Nanobody design against a Jimgerdemannia flammicorona BTB/POZ protein

The target was a BTB/POZ protein from the fungus Jimgerdemannia flammicorona, and the sequence used may represent only one domain of it. The site was a surface of helices and adjoining loops, where hydrophobic side chains lay among arginines and aspartates.

Target sequence: MINNITFNVNGRRWQTTRETVSNYPGTVLYRLINDPRFVGQELTINRDGDLFKYVLGFYRNKGVICVPPCVGGATVQNELVAYGFDGNKIVVTLENEHRLATVFLAP

The binder was a nanobody of 117 residues, numbered here sequentially along the chain, as is the target, without an antibody numbering scheme.

Starting sequence: QVQLQESGGGLVQPGGSLRLSCAASGFPFYLYDMRWYRQAPGEEREFVAFINSRGDSTNYADSVKGRFTISRDNGKNTLYLQMNSLKPEDTAVYFCVAESILSPESWGQGTQVTVSS

Modelled complex:
């Protein structure tokens, strides 16, 4: 079993662990790394490679991240839905009135 | 290599029903979100229905809500569109479309649906 996972997200490479991705088993990344057809391959993703840091951060922080206003919480919410998180459980709130968005997965 | 083949189109009277199928091969179908689009002659392609990769979330264009039902069978790698209470306005070429984080969207060749009295 390969413990280190590399995603190539539209030319940007991101490394993580199988443990991190396994925090959310219903998601596309989890299903992808557990598909025997992709064992030992660099996993290529056709999404915005810069926004992927928020998707990966969401896994690492177990369903919570802060998003700056120049990116926007709604933009990150859309990415999370594309990666298979349940859109009905994603909540976007403003922390300091109009600057940062907290994006979290409701229990 | 994504391969999509629609079938089940044809000529039907208003108020009738058709069931479209889209056979998928060459890719891990169960990881892909699926959509139906349609295009009438001289018009832009129009969204009809969406189903996510797991099959547990769907969405429909307002013009077809309550009449059309999207479904999928991941064991058979097949997408379906059940079309009931068909109207002349539903006349179009219907396309299945595959989309995921893994690849650019891919389109089938389309199947003609004609609703005529």
């Amino acid at each position: 079993m390969i413990n280190n996972i590399t995603f190539n997200v539209n030319g940007r490479r991101w490394q993580t662990t199988r443990e991190t991705v396994s925090n959310y088993p219903g998601t596309v990344l989890y299903r992808l790394i557990n598909d025997p057809r992709f064992v030992g391959q660099e996993l290529t993703i056709n999404r915005d490679g810069d926004l992927f840091k928020y998707v990966l951060g969401f896994y690492r922080n177990k369903g919570v991240i802060c998003v700056p206003p120049c990116v926007g919480g709604a933009t990150v919410q859309n990415e999370l839905v594309a990666y298979g998180f349940d859109g009905n459980k994603i909540v976007v709130t403003l922390e300091n009135e109009h600057r940062l968005a907290t994006v979290f997965l409701a229990p | 290599q994504v391969q999509l083949q629609e079938s089940g189109g044809g000529l039907v009277q208003p108020g009738g029903s058709l069931r479209l199928s889209c056979a998928a091969s060459g890719f891990p179908f169960y990881l892909y979100d699926m959509r139906w689009y349609r295009q009438a002659p001289g018009e832009e392609r129009e969204f009809v229905a969406f189903i996510n990769s797991r099959g547990d979330s769907t969405n429909y264009a307002d013009s077809v809500k309550g009449r059309f039902t999207i479904s999928r069978d991941n064991g058979k790698n097949t997408l379906y569109l059940q079309m009931n209470s068909l109207k002349p306005e539903d006349t179009a070429v219907y396309f299945c479309v595959a989309e995921s984080i893994l690849s650019p969207e891919s389109w089938g060749q389309g199947t003609q649906v004609t609703v005529s009295s």

All structures were modelled, and each gain, loss or retention of binding was computed rather than measured. Every variant was made from and compared with the template, meaning the best design up to that point.

In the starting model, the nanobody's CDR1 placed Pro28 against target Phe38, and Tyr30 and Leu31 against target Arg31. CDR2 reached the same arginine through Ser53 and Arg54. In CDR3, Leu102 touched target Leu32, while Ile101 sat in a pocket formed by target Val28, Ile45, Arg47, Ala82 and Tyr83 and made a backbone-to-backbone hydrogen bond with target Asn46.

The first mutation, Pro28→Met in CDR1, was predicted to destabilize the complex. The proline ring had rested against target Phe38, and the methionine variant could not be placed reliably on the target. Methionine is also hydrophobic but far more flexible, so the loop may have lost some useful rigidity.

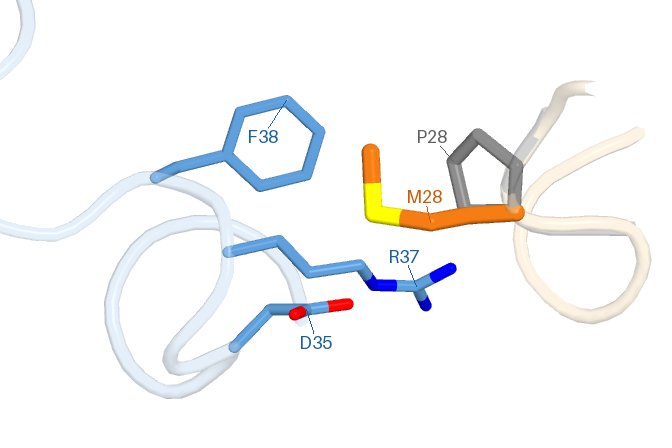
Pro28→Met laid onto the template's pose near target Asp35, Arg37 and Phe38, with the old side chain gray, the new one orange and target residues blue. The close-ups each come from a single predicted structure, whose polar contacts are dashed; only those that persist from model to model count as bonds in the text.

With Pro104→Ser in CDR3, computed binding went down. The proline had only grazed target Asn46, yet the serine variant had no dependable binding pose. So small a contact does not explain the loss, though the proline may have helped hold CDR3 in shape.

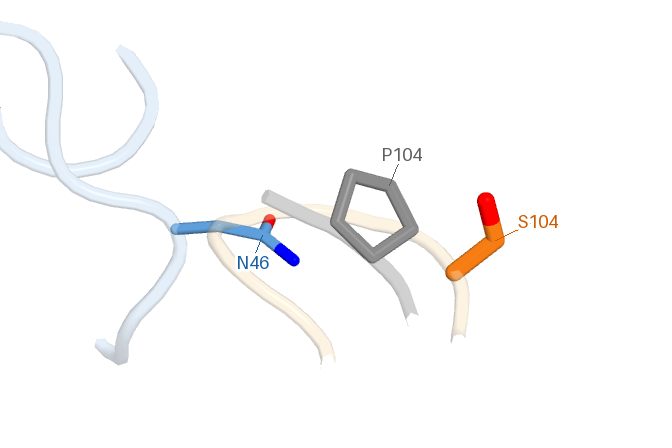
Pro104→Ser laid onto the template's pose beside target Asn46.

Predicted affinity decreased with Leu102→Ile, also in CDR3. Leucine had leaned on target Leu32, and with isoleucine the position of the nanobody became uncertain. The two side chains are the same size, but isoleucine branches next to the backbone, which suggests that shape mattered here as well as hydrophobicity.

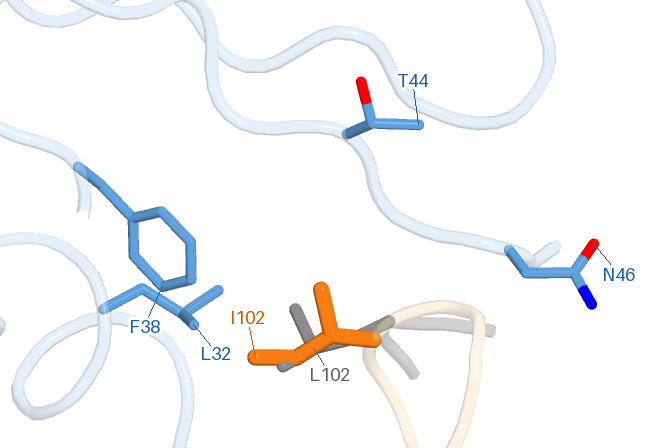
Leu102→Ile with target Leu32, Phe38, Thr44 and Asn46.

Pro28→Gln gave weaker predicted binding. As with methionine, no trustworthy pose emerged. A flexible side chain ending in a polar amide was probably a poor substitute for a compact nonpolar ring beside target Phe38.

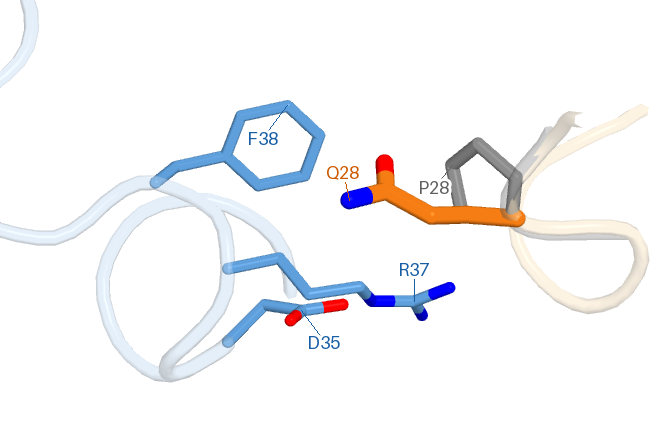
Pro28→Gln laid onto the template's pose near target Asp35, Arg37 and Phe38.

Tyr30→Asp in CDR1 was predicted to stabilize the complex, and this variant became the template. Tyrosine had lain against target Arg31 and hydrogen-bonded to target Asp35. Aspartate gave up those contacts, kept the backbone hydrogen bond to Arg31 and formed a salt bridge with target Arg37. Elsewhere, the nanobody's Leu31 gained contact with target Phe38.

The new arrangement also brought like charges together, with Asp30 near target Asp35 and the nanobody's Arg54 near target Arg31. The salt bridge and the added hydrophobic contact apparently outweighed both.

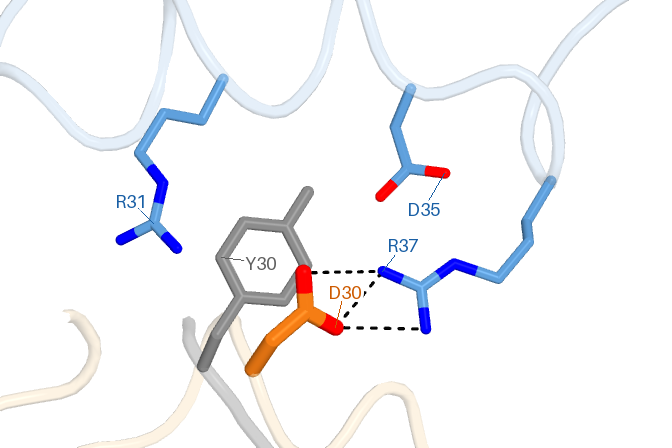
Tyr30→Asp with target Arg31, Asp35 and Arg37.

Combining Ser53→Gly in CDR2 with Leu102→Ala and Ser103→Thr in CDR3 sent computed binding sharply down. Ser53 had hydrogen-bonded to target Arg31, Leu102 had covered target Leu32, and Ser103 had just brushed target Asn46. The variant found no reliable position on the target. Removing both a hydroxyl and a hydrophobic contact was a plausible cause, but no single mutation could be blamed.

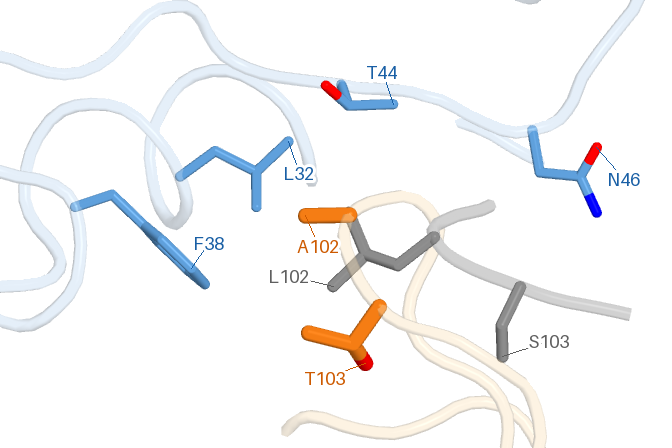
Leu102→Ala and Ser103→Thr with target Leu32, Phe38, Thr44 and Asn46.

The next variant carried Pro28→Tyr in CDR1 with Arg54→Leu and Ser57→Arg in CDR2, and its predicted affinity increased. Tyr28 kept the contact with target Phe38 and extended it to target Arg37. Leu54 gave up the arginine's hydrogen bond to the backbone of target Gly26, but lay against target Arg31 without the repulsion of a second positive charge. Ser57 had made no lasting contact, whereas Arg57 reached target Asp86 and formed a salt bridge with it.

Each mutation made chemical sense, and this comparison could not divide the credit among them. All three were carried into the new template.

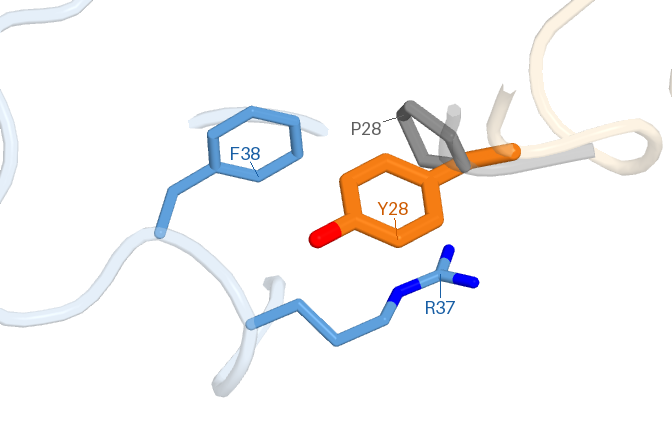
Pro28→Tyr with target Arg37 and Phe38.

Predicted binding was stronger with Ser53→Trp in CDR2, which joined the template. Serine's hydrogen bond to target Arg31 was replaced by an indole ring spread across target Thr27, Val28 and Arg31. The neighbouring Leu54 lost its close contact with Arg31 and was left at the fringe of the interface. The gain probably came from covering more surface, since a broad aromatic ring suits both a valine and the long, flat-ended side chain of an arginine.

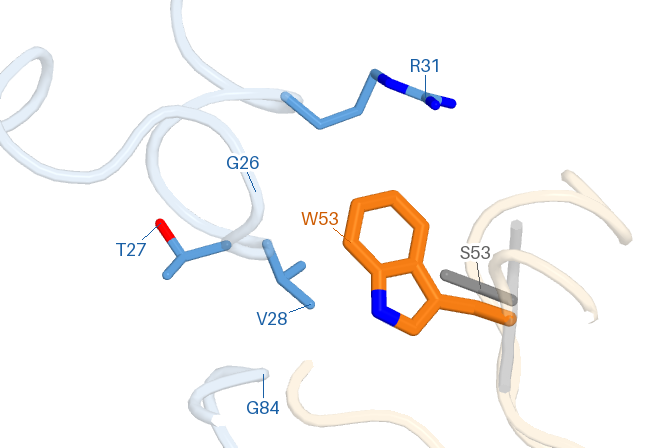
Ser53→Trp with target Gly26, Thr27, Val28, Arg31 and Gly84.

Leu31→Ile in CDR1 was predicted to destabilize the complex severely. Leucine had touched both Arg31 and Phe38 of the target, while isoleucine retained only Phe38. Moving the branch closer to the backbone seems to have left the side chain unable to span the two, at a high cost for so conservative a mutation.

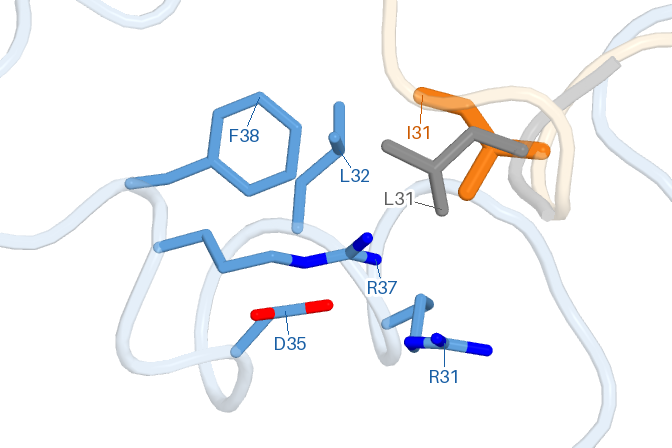
Leu31→Ile with target Arg31, Leu32, Asp35, Arg37 and Phe38.

Computed binding fell steeply with Ile101→Asp in CDR3. Isoleucine had filled the pocket of target Val28, Ile45, Arg47, Ala82 and Tyr83, with its backbone bonded to target Asn46. The aspartate variant could not be positioned with confidence. Although Arg47 offered a positive charge, the pocket was mostly nonpolar, and burying a carboxylate there would likely be costly.

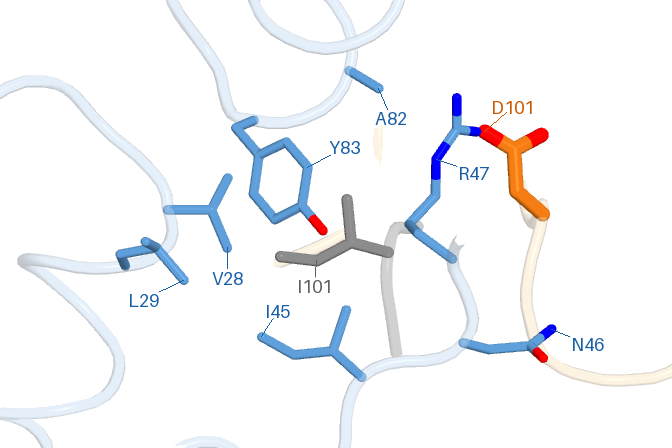
Ile101→Asp laid onto the template's pose among target Val28, Leu29, Ile45, Asn46, Arg47, Ala82 and Tyr83.

Trp53→Tyr made predicted binding much weaker. Tyrosine stayed against target Val28 and added a hydrogen bond to the backbone of target Gly26, but lost tryptophan's contacts with target Thr27 and Arg31. Being aromatic was apparently not enough, and the new hydrogen bond did not make up for the coverage of the larger ring system.

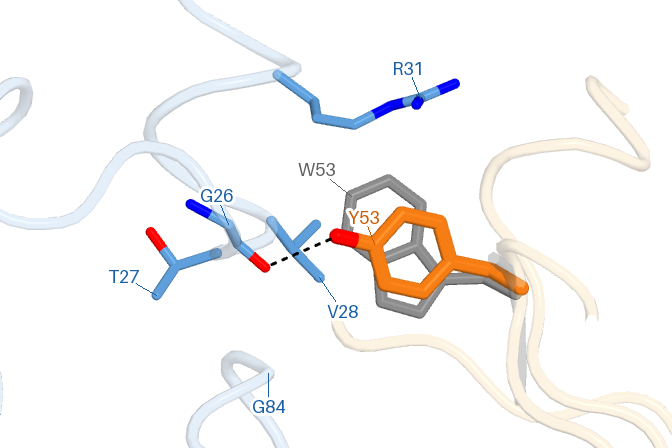
Trp53→Tyr with target Gly26, Thr27, Val28, Arg31 and Gly84.

The reversion Tyr28→Pro left predicted affinity about the same, and the template kept its tyrosine. Proline retained target Phe38 and lost target Arg37, while the nanobody's Trp53 picked up a contact with target Gly26. Tyrosine's extra reach therefore seemed to add little in this background. By inference, the earlier gain from three mutations may have owed more to Leu54, Arg57 or both.

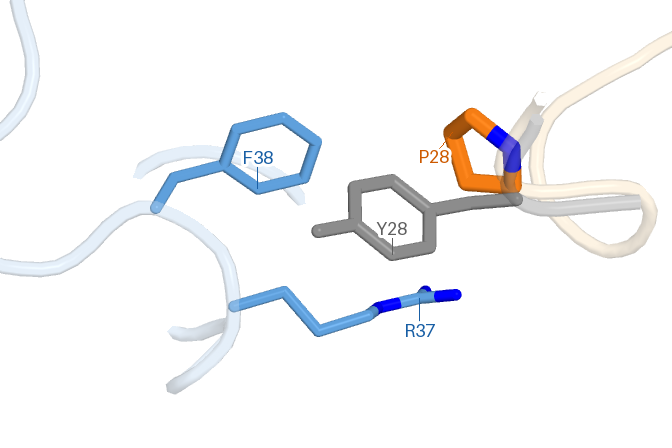
Tyr28→Pro with target Arg37 and Phe38.

With Tyr28→Asp, predicted affinity decreased greatly. Aspartate stayed against target Arg37 and formed a salt bridge with it, but left target Phe38, which both tyrosine and proline had touched. The nonpolar contact appeared to be worth more than the charge pair, perhaps because the nanobody's Asp30 already engaged that arginine.

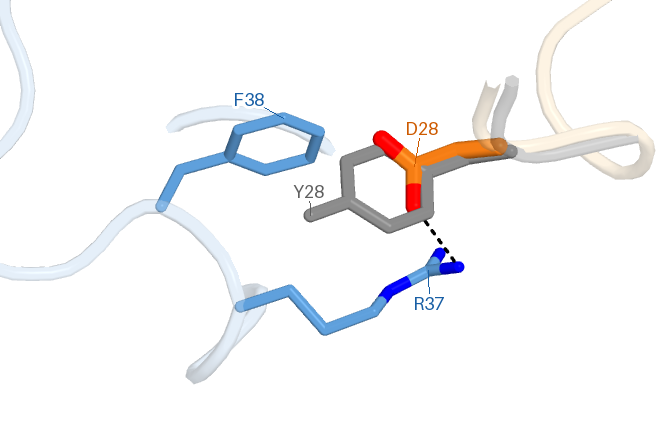
Tyr28→Asp with target Arg37 and Phe38.

Tyr28→Pro, Asp30→Tyr and Trp53→Asp together were predicted to destabilize the complex strongly. In the template, Asp30 had formed salt bridges with both Arg31 and Arg37 of the target, and Trp53 had covered target Thr27, Val28 and Arg31. The mutations removed both side chains, and no credible pose remained. Since Tyr28→Pro alone had made little difference, the loss probably arose at position 30, position 53 or both.

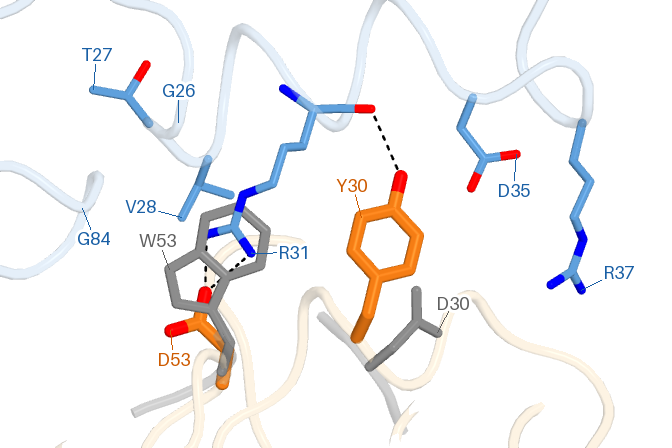
Trp53→Asp and Asp30→Tyr with target Gly26, Thr27, Val28, Arg31, Asp35, Arg37 and Gly84.

Predicted binding was far weaker for the variant with Leu31→Phe, Leu54→Ala and Arg57→Lys. Phe31 kept leucine's contacts with target Arg31 and Phe38 and added target Val28, Leu32 and Asp35, and the nanobody's Asp30 regained a backbone hydrogen bond to target Arg31. However, Trp53 came away from target Thr27 and Val28. Ala54 lost leucine's faint contacts with target Gly26 and Arg31, and Lys57 did not maintain the salt bridge with target Asp86 despite its positive charge.

The larger ring may have displaced Trp53, or the CDR2 mutations may have loosened their own loop. In either case, the extra contacts at position 31 did not rescue the variant.

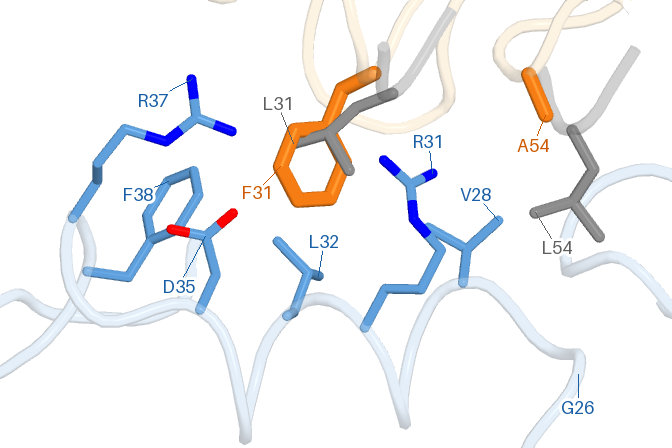
Leu31→Phe and Leu54→Ala with target Gly26, Val28, Arg31, Leu32, Asp35, Arg37 and Phe38.

Ile101→Phe caused a large drop in computed binding. The isoleucine's pocket contacts and backbone bond to target Asn46 gave way to an uncertain pose. Phenylalanine is hydrophobic, but its rigid ring was probably too bulky for the space. Taken with the aspartate variant, this suggested a pocket selective for both shape and nonpolar character.

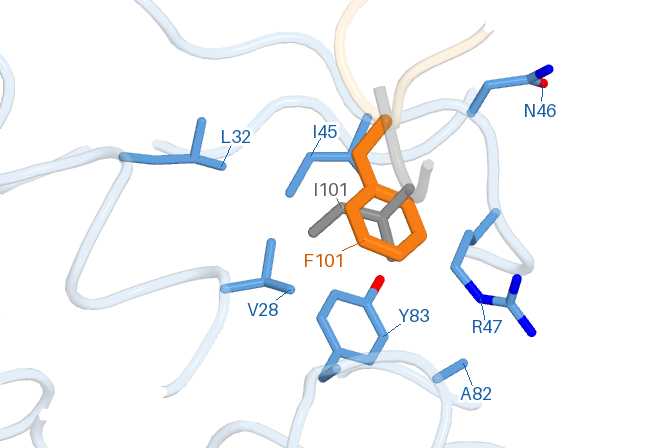
Ile101→Phe with target Val28, Leu32, Ile45, Asn46, Arg47, Ala82 and Tyr83.

Predicted affinity decreased with Tyr28→His. Histidine still touched target Arg37 and Phe38 and even added a hydrogen bond to Arg37, so the contacts alone do not explain the result. Its more polar ring may have been a poorer partner for Phe38 than either tyrosine or proline.

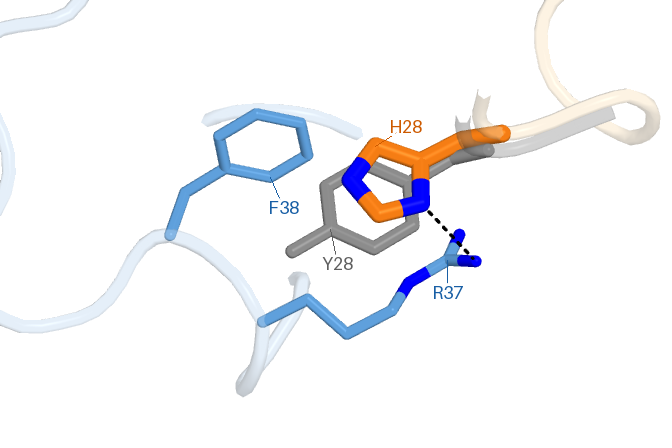
Tyr28→His with target Arg37 and Phe38.

Computed binding went down when Leu31→Tyr in CDR1 was combined with Ser103→Tyr and Pro104→His in CDR3. Tyr31 retained target Arg31 and Phe38, added target Val28 and Leu32, and hydrogen-bonded to target Asp35 and the backbone of target Arg31. Positions 103 and 104 still only skimmed target Asn46. Elsewhere, the nanobody's Asp30 was no longer close to target Asp35, and Arg57 lost its packing against target Asp86, though not the salt bridge.

These mostly favorable contacts did not account for the decline. Losing Pro104 may have contributed, since replacing it alone had weakened predicted binding in the starting design, but the three effects could not be separated.

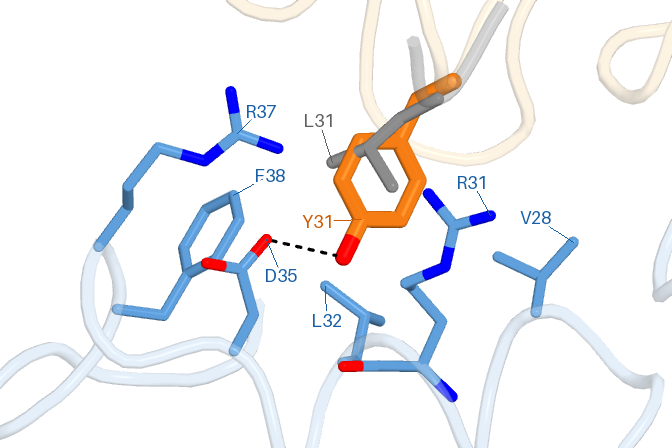
Leu31→Tyr with target Val28, Arg31, Leu32, Asp35, Arg37 and Phe38.

The best design overall was the template carrying Pro28→Tyr, Tyr30→Asp, Ser53→Trp, Arg54→Leu and Ser57→Arg. Its predicted binding was far stronger than that of the starting design, and its interface was modelled with confidence.

Final sequence: QVQLQESGGGLVQPGGSLRLSCAASGFYFDLYDMRWYRQAPGEEREFVAFINWLGDRTNYADSVKGRFTISRDNGKNTLYLQMNSLKPEDTAVYFCVAESILSPESWGQGTQVTVSS

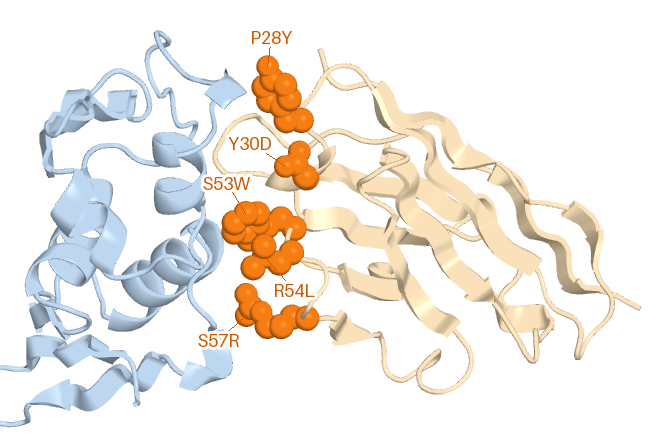
The whole final complex, with the target pale blue, the nanobody pale orange and the side chains that differ from the start as orange spheres.

Against this target, the predictions favored closely fitted hydrophobic side chains supported by well-placed charges. In CDR3, that meant isoleucine at 101 in the pocket between target Val28, Ile45, Arg47, Ala82 and Tyr83, leucine at 102 against target Leu32, and proline retained at 104. In CDR1, they favored tyrosine or proline at 28 against target Phe38, aspartate at 30 paired with target Arg31 and Arg37, and leucine at 31 spanning target Arg31 and Phe38. In CDR2, they favored tryptophan at 53 across target Thr27, Val28 and Arg31. Leucine at 54 and an arginine at 57 reaching target Asp86 also belonged to the favored design, although neither was tested alone.

The predictions argued against charge or a bulky ring at 101, isoleucine in place of leucine at 31 or 102, a smaller side chain at 53, and methionine, glutamine, aspartate or histidine at 28. Aromatic residues at 31 appeared only in combinations with weaker predicted binding. Throughout, a new hydrogen bond or salt bridge was no guarantee of higher predicted affinity, particularly when it cost a well-fitted nonpolar contact.